Editing an antibody Fv against a DUF2185 protein

The target was the DUF2185 domain-containing protein from Nocardioides bruguierae, possibly just one domain of it: MDEEHGAETDPRTDPRTGAGLGVSVSRRVHEGERPGYVVRDEPLGPHDSGWQLLVGDETPAELDDPFAIAVLPLAEVARRWPALAAVLRDGPLGGEWVRDAASGRYVPRPGEA

The starting Fv, numbered sequentially along each chain, was: VH: EVQLEESGGGLVTPGGSLRLSCAASGYTEERYVDSWVRQTPEKRLEWVAFIIQQLGYFSYPDTVKGRFTISRDDAKNTLYLQMSSLQSEDTAMYYCTRKERSPEEYWGRGTTLTVSS VL: QAVVTQESALTTSPGETVTLTCRSSTGALGPREYANWVQEKPDHLFTGLIGADGGRMAGVPVRFSGSLIGGKAALTITGAQTEDEAIYFCALTKNYKQVFGGGTKLTVL

The two are predicted to dock like this:
Amino acid sequence: MDEEHGAETDPRTDPRTGAGLGVSVSRRVHEGERPGYVVRDEPLGPHDSGWQLLVGDETPAELDDPFAIAVLPLAEVARRWPALAAVLRDGPLGGEWVRDAASGRYVPRPGEA
Amino acid sequence: EVQLEESGGGLVTPGGSLRLSCAASGYTEERYVDSWVRQTPEKRLEWVAFIIQQLGYFSYPDTVKGRFTISRDDAKNTLYLQMSSLQSEDTAMYYCTRKERSPEEYWGRGTTLTVSS
Amino acid sequence: QAVVTQESALTTSPGETVTLTCRSSTGALGPREYANWVQEKPDHLFTGLIGADGGRMAGVPVRFSGSLIGGKAALTITGAQTEDEAIYFCALTKNYKQVFGGGTKLTVL
Repeated sequence: MDEEHGAETDPRTDPRTGAGLGVSVSRRVHEGERPGYVVRDEPLGPHDSGWQLLVGDETPAELDDPFAIAVLPLAEVARRWPALAAVLRDGPLGGEWVRDAASGRYVPRPGEA
Repeated sequence: EVQLEESGGGLVTPGGSLRLSCAASGYTEERYVDSWVRQTPEKRLEWVAFIIQQLGYFSYPDTVKGRFTISRDDAKNTLYLQMSSLQSEDTAMYYCTRKERSPEEYWGRGTTLTVSS
Repeated sequence: QAVVTQESALTTSPGETVTLTCRSSTGALGPREYANWVQEKPDHLFTGLIGADGGRMAGVPVRFSGSLIGGKAALTITGAQTEDEAIYFCALTKNYKQVFGGGTKLTVL
């Protein structure tokens, strides 16, 4: 078994176990603002889930600042924001979702244009 | 305030391996992102790796994934790029860069890698 | 993958204002995207100029300013000087992954 390839059988990287996987959150989300924009990108290493949570109106400087990024466990994110559960379960790699204020649901963002 | 100095470039035959180093000196922030960026003979700039110091997160483009490994030695304040299975397309000037709190971005003077038979 | 487009060359004169642009093939920049600018002078001297929100790096002359205009990044040099003759690269960054433009060669006559 080759853990260097991020093999799907490795418990440390298997999303189904949730062990050790981190979600990147902006400083504002970490401090308590509700996520309004959710992304799933390629993981940035063996302990990154690839999920990112933003409020949705962060400035470029907020996003470029290494001091403004925090990491939360995937299990805690699911517990803290139950409205994200379906996205976190089913959302494909490369997907983006926006919170609809009226329904409180996270809907796929139409193609980036 | 931060000065970056690359070393370890040279001439390598295809399929070979080489490790680049980047020594950082001067005042160092607690959080930063270190990267390797290369400039090809056609004058195109391409990132080839980054590492987020505090988090240890890293990534590579598909062109080098599986062949290149970025790492740091925090005690020496030194960034490394281990390269293997080198190809002619890897010929370039390699720069290390450090991004701190915006707008601060520092570049080294570069080290040359030539992959040729 | 996004392609970043810059003017290949621009010519200006000392004292004039010139604007360089930086555009993504995917359209307007989204909330996870930002642009920054670096200058290349002869013998491979790269210097950071402008960060994501238009902030100048320490030591960069105030004549350099960065902005976002309708989803494009712009670098403006107000009152260009002969020493501003250089190649200027923009970088569009998304989740720390950089895509550089092809560079704009600025000539100051």

Every structure and binding effect described here was predicted by computation, and none was measured.

Let's begin with VL Y34V, in CDR-L1. The tyrosine lay against target P60 and D64 and made a hydrogen bond to D64. The calculation favored the edit. Valine gave up the hydrogen bond but kept both neighbors and added target L63, while VH S102 settled against target A61. A compact, nonpolar side chain probably fitted this helical patch better. This candidate became the baseline, the design to edit and compare against.

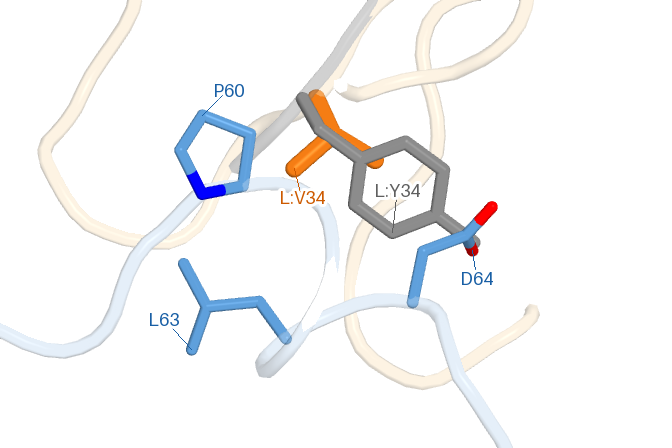
VL Y34V beside target P60, L63 and D64, with the old side chain gray, the new one orange and target residues blue. Only one of the repeated predictions is pictured each time, with dashes for its possible hydrogen bonds; the discussion ignores those that don't recur across predictions.

Next came VH F58M, in CDR-H2. The phenylalanine rested on target G45 and P46, and its backbone hydrogen-bonded to that of L44. This edit was expected to hurt badly. Methionine preserved the backbone bond but lost the packing, and VH R101 ended up near the like charge of target R27. A flat ring may cover a glycine-proline loop better than a flexible chain can.

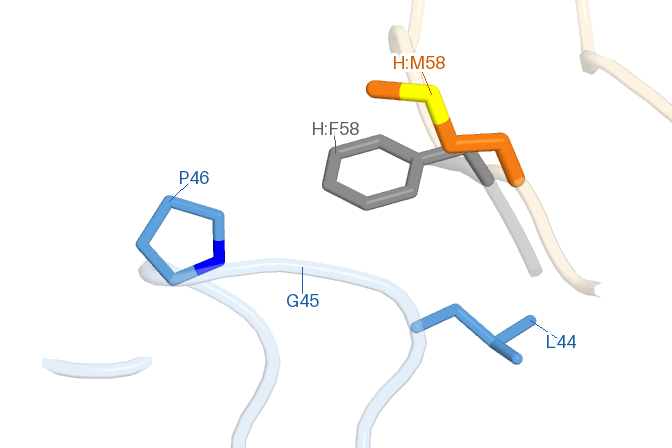
VH F58M with target L44, G45 and P46.

VH Y57F/VL D53Y changed both chains. The CDR-H2 tyrosine touched target L44, D48 and V71, and the CDR-L2 aspartate touched A61. The pair was strongly disfavored by the calculation. No reliable placement on the target emerged, so we could not tell whether the missing hydroxyl or the added bulk mattered.

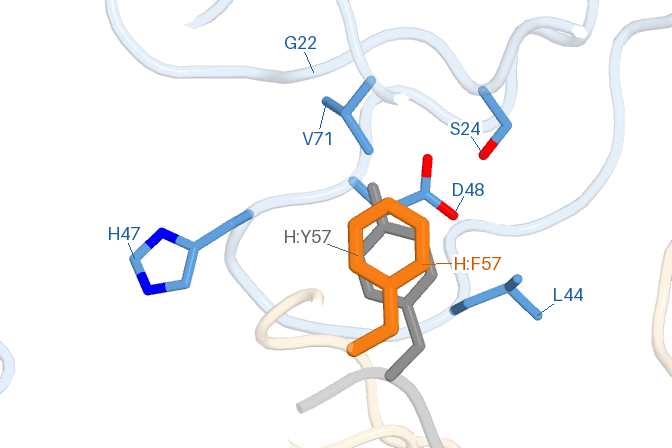
VH Y57F among target S24, L44, D48 and V71.

In CDR-H3, VH R101Y replaced an arginine lying against target D65 and F67. The calculation disfavored it heavily, and the binding mode became uncertain. Perhaps a stiff, neutral ring could not stand in for a flexible, positive side chain beside an aspartate.

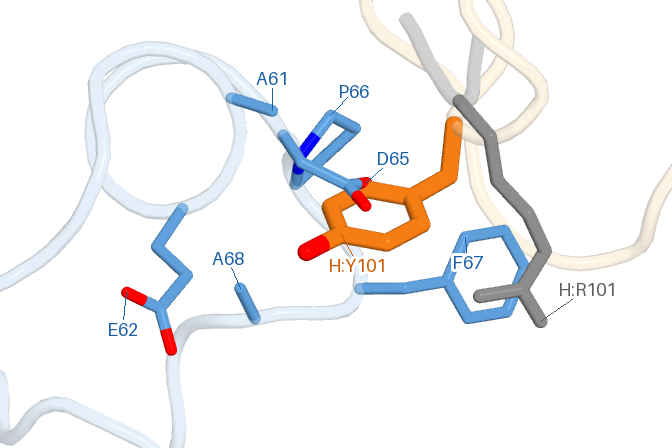
VH R101Y laid onto the baseline pose, near target D65, P66 and F67.

What about VL N95D, in CDR-L3? The asparagine only grazed target D41, L44 and Q52. The swap was expected to hurt a great deal, and it left no trustworthy model of the complex. Aspartate is nearly the same shape as asparagine, so the likely trouble was its negative charge beside target D41.

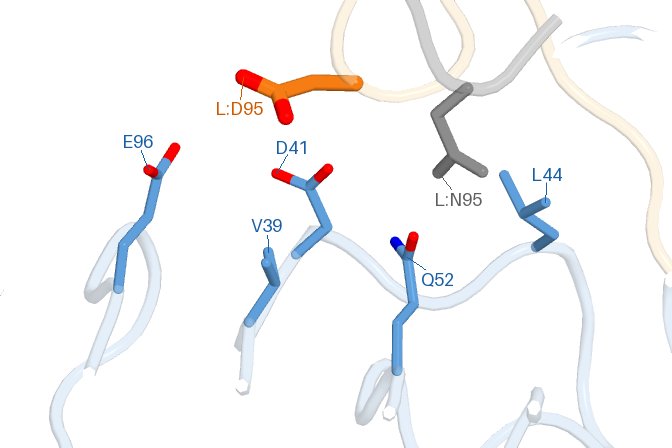
VL N95D laid onto the baseline pose, near target D41, L44 and Q52.

Then came VH R31D/I52K. The CDR-H1 arginine leaned on target P66 and F67 and hydrogen-bonded to the backbones of P66 and I69, while the CDR-H2 isoleucine had no consistent partner. The predicted effect was neutral, and the baseline stayed. Aspartate kept the packing without those bonds, and lysine skimmed P66. Elsewhere, VH Y57 gained a hydrogen bond to target S24, and VL R32 and N95 bonded to target Q52, while packing at target V71 and A61 lapsed. Gains and losses may have cancelled.

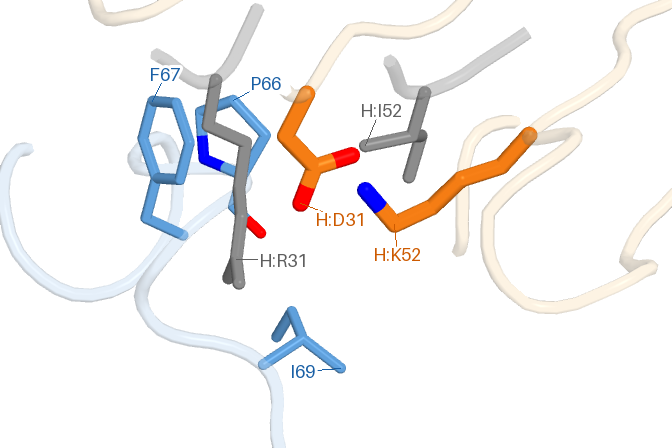
VH R31D/I52K with target P66, F67 and I69.

VH E30L/Y57T replaced a CDR-H1 glutamate resting on target F67 and the tyrosine spanning L44, D48 and V71. This candidate was sharply disfavored by the calculation. Leucine hardly reached F67, and threonine only brushed L44. The Fv shifted, bringing VH K99 and S102 against target D64, while VH F50 lost target L44 and VH F58 lost its backbone bond and its contact with target G45. Shrinking the tyrosine may have loosened that whole loop contact, though the other edit could have contributed.

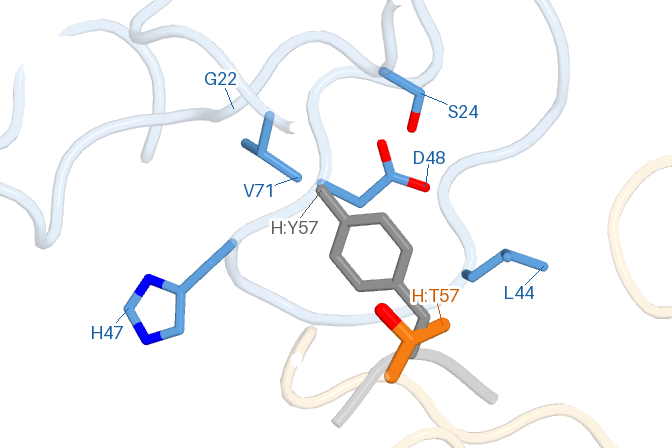
VH Y57T near target S24, L44, D48 and V71.

Back in CDR-L1, VL P31D replaced a proline that sat against target Y37 and R109. This edit was expected to help. Aspartate traded that packing for a salt bridge to R109, and VH I52 came to rest on target P66. The charge pairing plausibly outweighed the losses, which included some VH packing at target V71, D65 and A61. The baseline now carried VL P31D/Y34V.

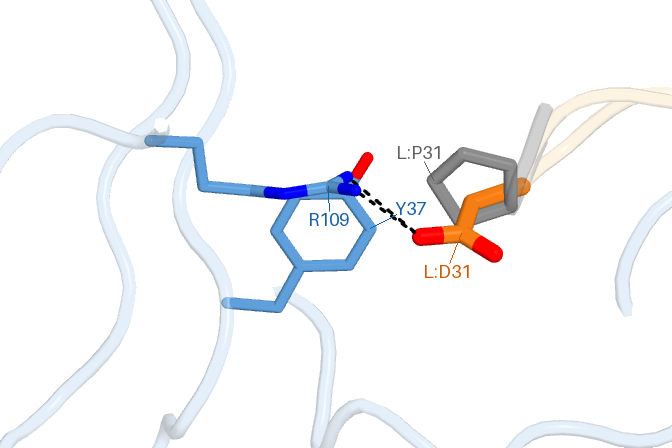
VL P31D with target Y37 and R109.

VL Y96V shortened a CDR-L3 tyrosine that made only glancing contact with target L44, D64, D65, P66 and I69. The calculation disfavored it by a wide margin and could not place the Fv with confidence. Such light contacts did not explain so large an effect, although the ring may have filled space or supported neighboring loops.

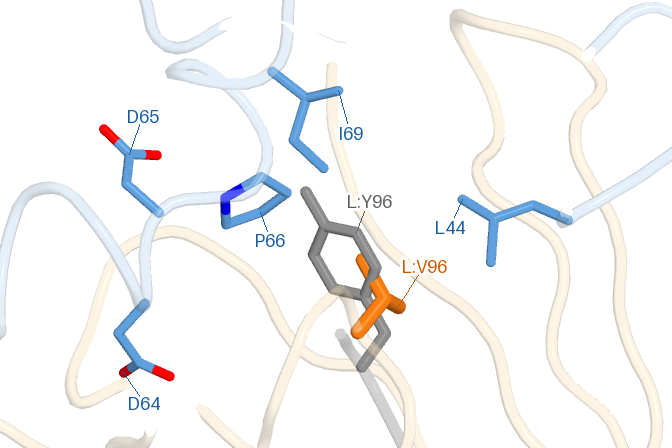
VL Y96V among target L44, D64, D65, P66 and I69.

With VH L55K, the residue in question was a CDR-H2 leucine nestled against target I69. The change was expected to hurt considerably. Lysine hydrogen-bonded to the I69 backbone instead. VH Y57 and VL Y96 picked up contacts, but VH E29 lost its packing on target F67, as did VH R31 and I52 on target P66. A polar bond was apparently poor compensation for uncovering this hydrophobic surface.

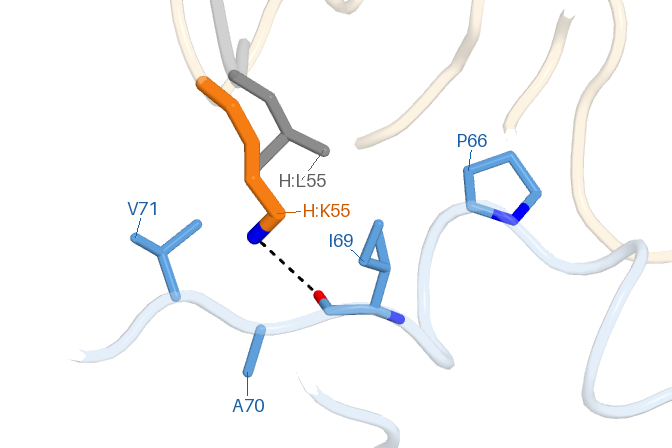
VH L55K with target P66, I69, A70 and V71.

Now consider VH F58W/VL T93L. The phenylalanine covered target G45 and P46 and held the backbone bond to L44, and the CDR-L3 threonine just reached D64. Together the edits were strongly disfavored by the calculation. Both new residues reproduced the old contacts, but VH I52 came off target P66 and VH L55 came off target I69. Extra bulk at either site might have disturbed the fit at a distance.

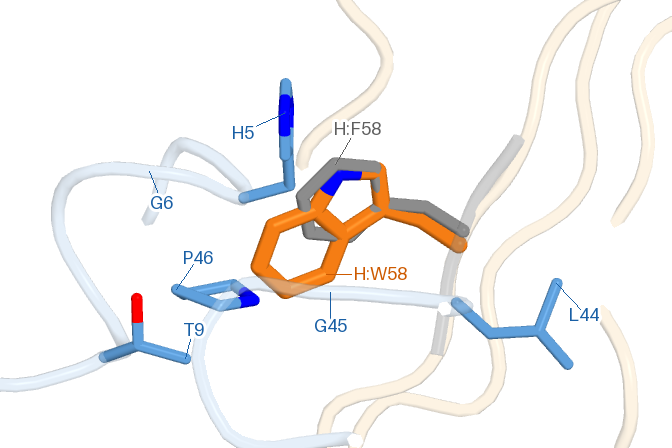
VH F58W beside target L44, G45 and P46.

VH Y32G/R101N removed a CDR-H1 ring at the edge of target P66, along with the arginine that, in this baseline, formed a salt bridge to D65 and lay on F67. The combination was expected to hurt severely. The Fv adopted a different pose, with no lasting contact from the glycine and a backbone hydrogen bond between VH N101 and target R27. Losing the arginine's anchorage, adding glycine's flexibility, or both could have been responsible.

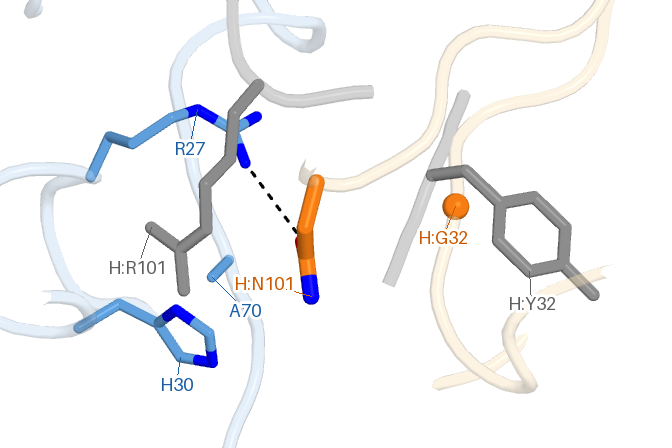
VH Y32G/R101N with the old binder laid onto the new pose, near target R27, H30 and A70.

VH F58V/VL R32N again replaced the ring on target G45 and P46. It also replaced a CDR-L1 arginine that stretched across target Y37, V39 and L54 and made salt bridges to D41 and E96. The calculation heavily disfavored this candidate, yielding no dependable pose. Both replacements were probably too short to cover the same surfaces, and asparagine lacked the charge, but their effects could not be separated.

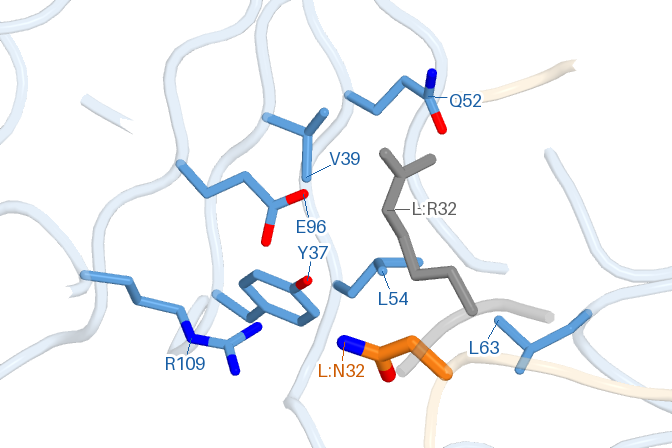
VL R32N laid onto the baseline pose, near target Y37, V39, L54 and E96.

VH Y32N returned to the tyrosine that skimmed target P66. It was expected to make little difference and was not carried forward. Asparagine touched P66 just as lightly, suggesting that the interface did not depend on this ring.

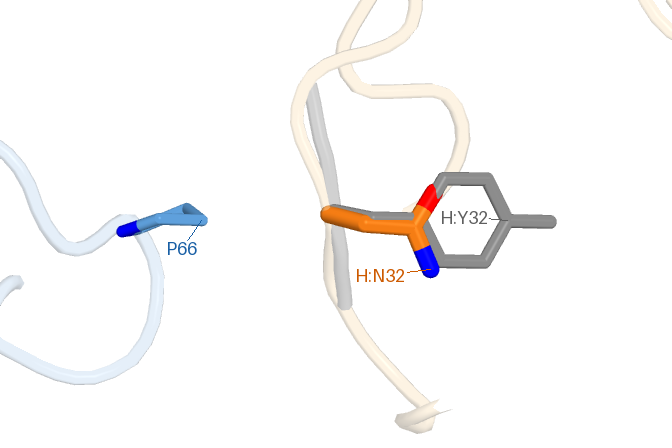
VH Y32N beside target P66.

VH Y57H/F58Y altered adjacent rings. The tyrosine lay on target L44 and D48, here with a hydrogen bond to S24, and the phenylalanine held the stretch from L44 to P46. The calculation strongly disfavored the pair. Local packing and the backbone bond survived, but the S24 bond did not. The pose moved, separating VH I52 from target P66 and breaking the salt bridge from VL R32 to target D41. Aromatic character alone seemed insufficient here.

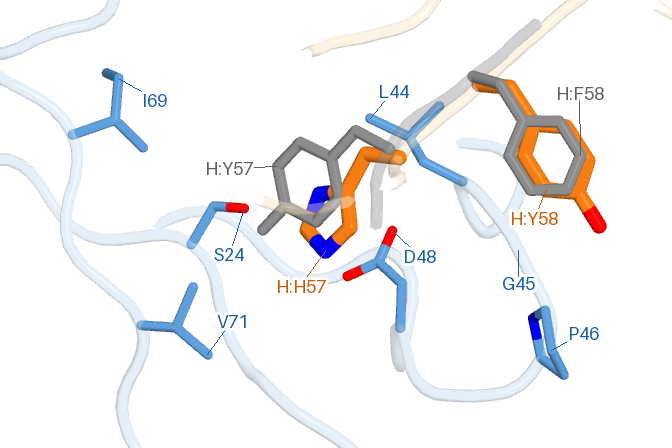
VH Y57H/F58Y with target S24, L44, G45, P46 and D48.

VH R31F revisited the arginine that lay on target P66 and F67 and bonded to the P66 and I69 backbones. It was expected to hurt greatly, and no convincing complex emerged. Lost hydrogen bonds were unlikely to be the whole story, since aspartate had been tolerated here alongside VH I52K. The rigid, nonpolar ring may have fitted poorly.

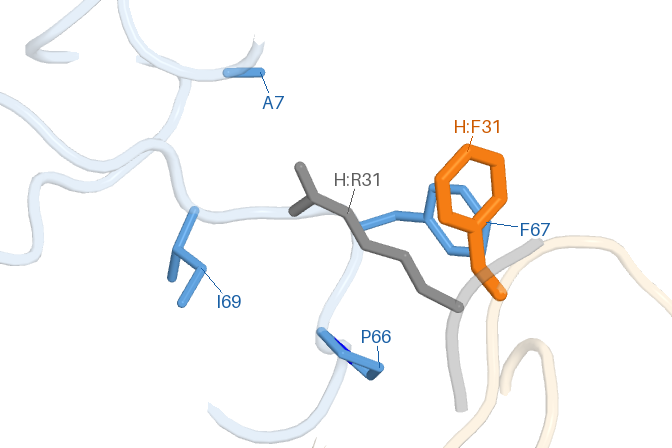
VH R31F laid onto the baseline pose, near target P66, F67 and I69.

In the same loop, VH E30K/V33P changed a glutamate touching target F67 and a valine touching P66. This candidate was markedly disfavored by the calculation, with its position on the target unresolved. Proline might have distorted the backbone, or the charge reversal might have been unwelcome, but there were no contacts to judge by.

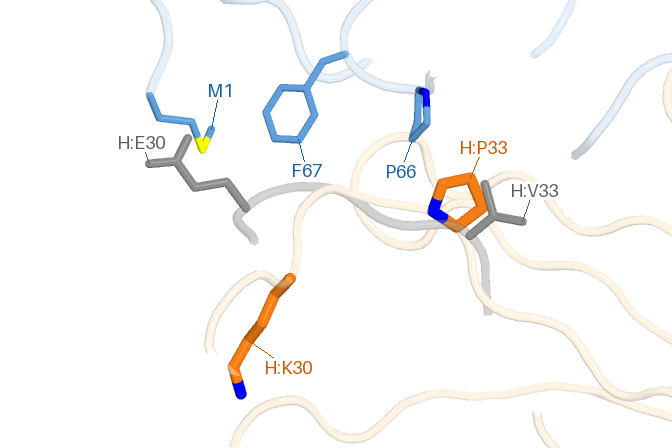
VH E30K/V33P laid onto the baseline pose, near target M1, P66 and F67.

VL D31I/N95R exchanged the aspartate paired with target R109 and the asparagine that brushed D41, L44 and Q52. The calculation favored this candidate, and it became the baseline. Isoleucine gave up the salt bridge and lay against target Y37. Arginine formed a salt bridge to target D41, hydrogen-bonded to S24 and rested on Q52. Meanwhile, VL R32 gained a hydrogen bond to target Q52 and lost its bridge to E96. A preference for positive charge near D41 would also explain the result for VL N95D, although neither new edit was tested alone.

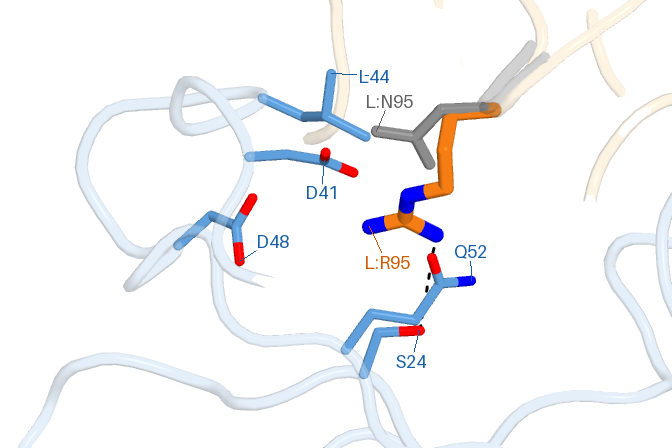
VL N95R among target S24, D41, L44, D48 and Q52.

The best design overall therefore carried VL P31I/Y34V/N95R with VH unchanged, and the calculation favored it strongly over the start, with a confidently modelled interface. Its sequence was: VH: EVQLEESGGGLVTPGGSLRLSCAASGYTEERYVDSWVRQTPEKRLEWVAFIIQQLGYFSYPDTVKGRFTISRDDAKNTLYLQMSSLQSEDTAMYYCTRKERSPEEYWGRGTTLTVSS VL: QAVVTQESALTTSPGETVTLTCRSSTGALGIREVANWVQEKPDHLFTGLIGADGGRMAGVPVRFSGSLIGGKAALTITGAQTEDEAIYFCALTKRYKQVFGGGTKLTVL

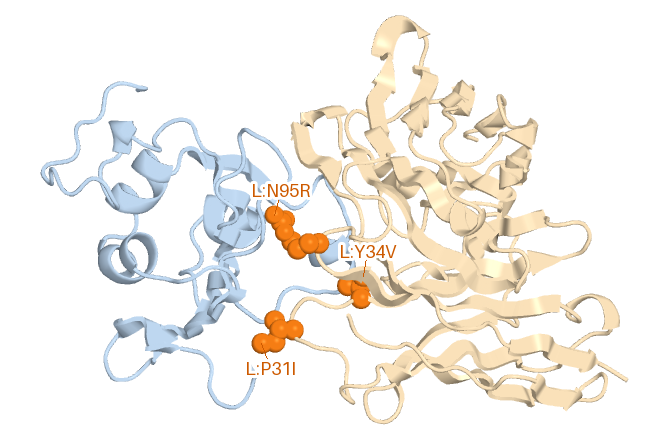
The whole final complex, with the target pale blue, the binder pale orange and the side chains changed by VL P31I/Y34V/N95R as orange spheres.

So what did this target want from a binder? On VL, the predictions favored a compact hydrophobic residue at 34 against target P60, L63 and D64. The preferred design had arginines at VL 32 and 95 around target D41, with the former also covering Y37, V39 and L54. VL 31 was more adaptable, taking either aspartate toward target R109 or, alongside VL R95, isoleucine on target Y37. At VL 96, tyrosine was much preferred to valine.

On VH, the predictions favored keeping what was there: F50, Y57 and F58 on the target loop from L44 to D48, leucine at 55 on target I69, CDR-H1 around target P66 and F67, and positive K99 and R101 beside target D64 and D65. They argued against an acid at VL 95, lysine at VH 55, methionine at VH 58, and aromatic rings in place of the arginines at VH 31 and 101. Every candidate that altered VH Y57 or F58, even conservatively, was predicted to do far worse, though most of those carried a second edit.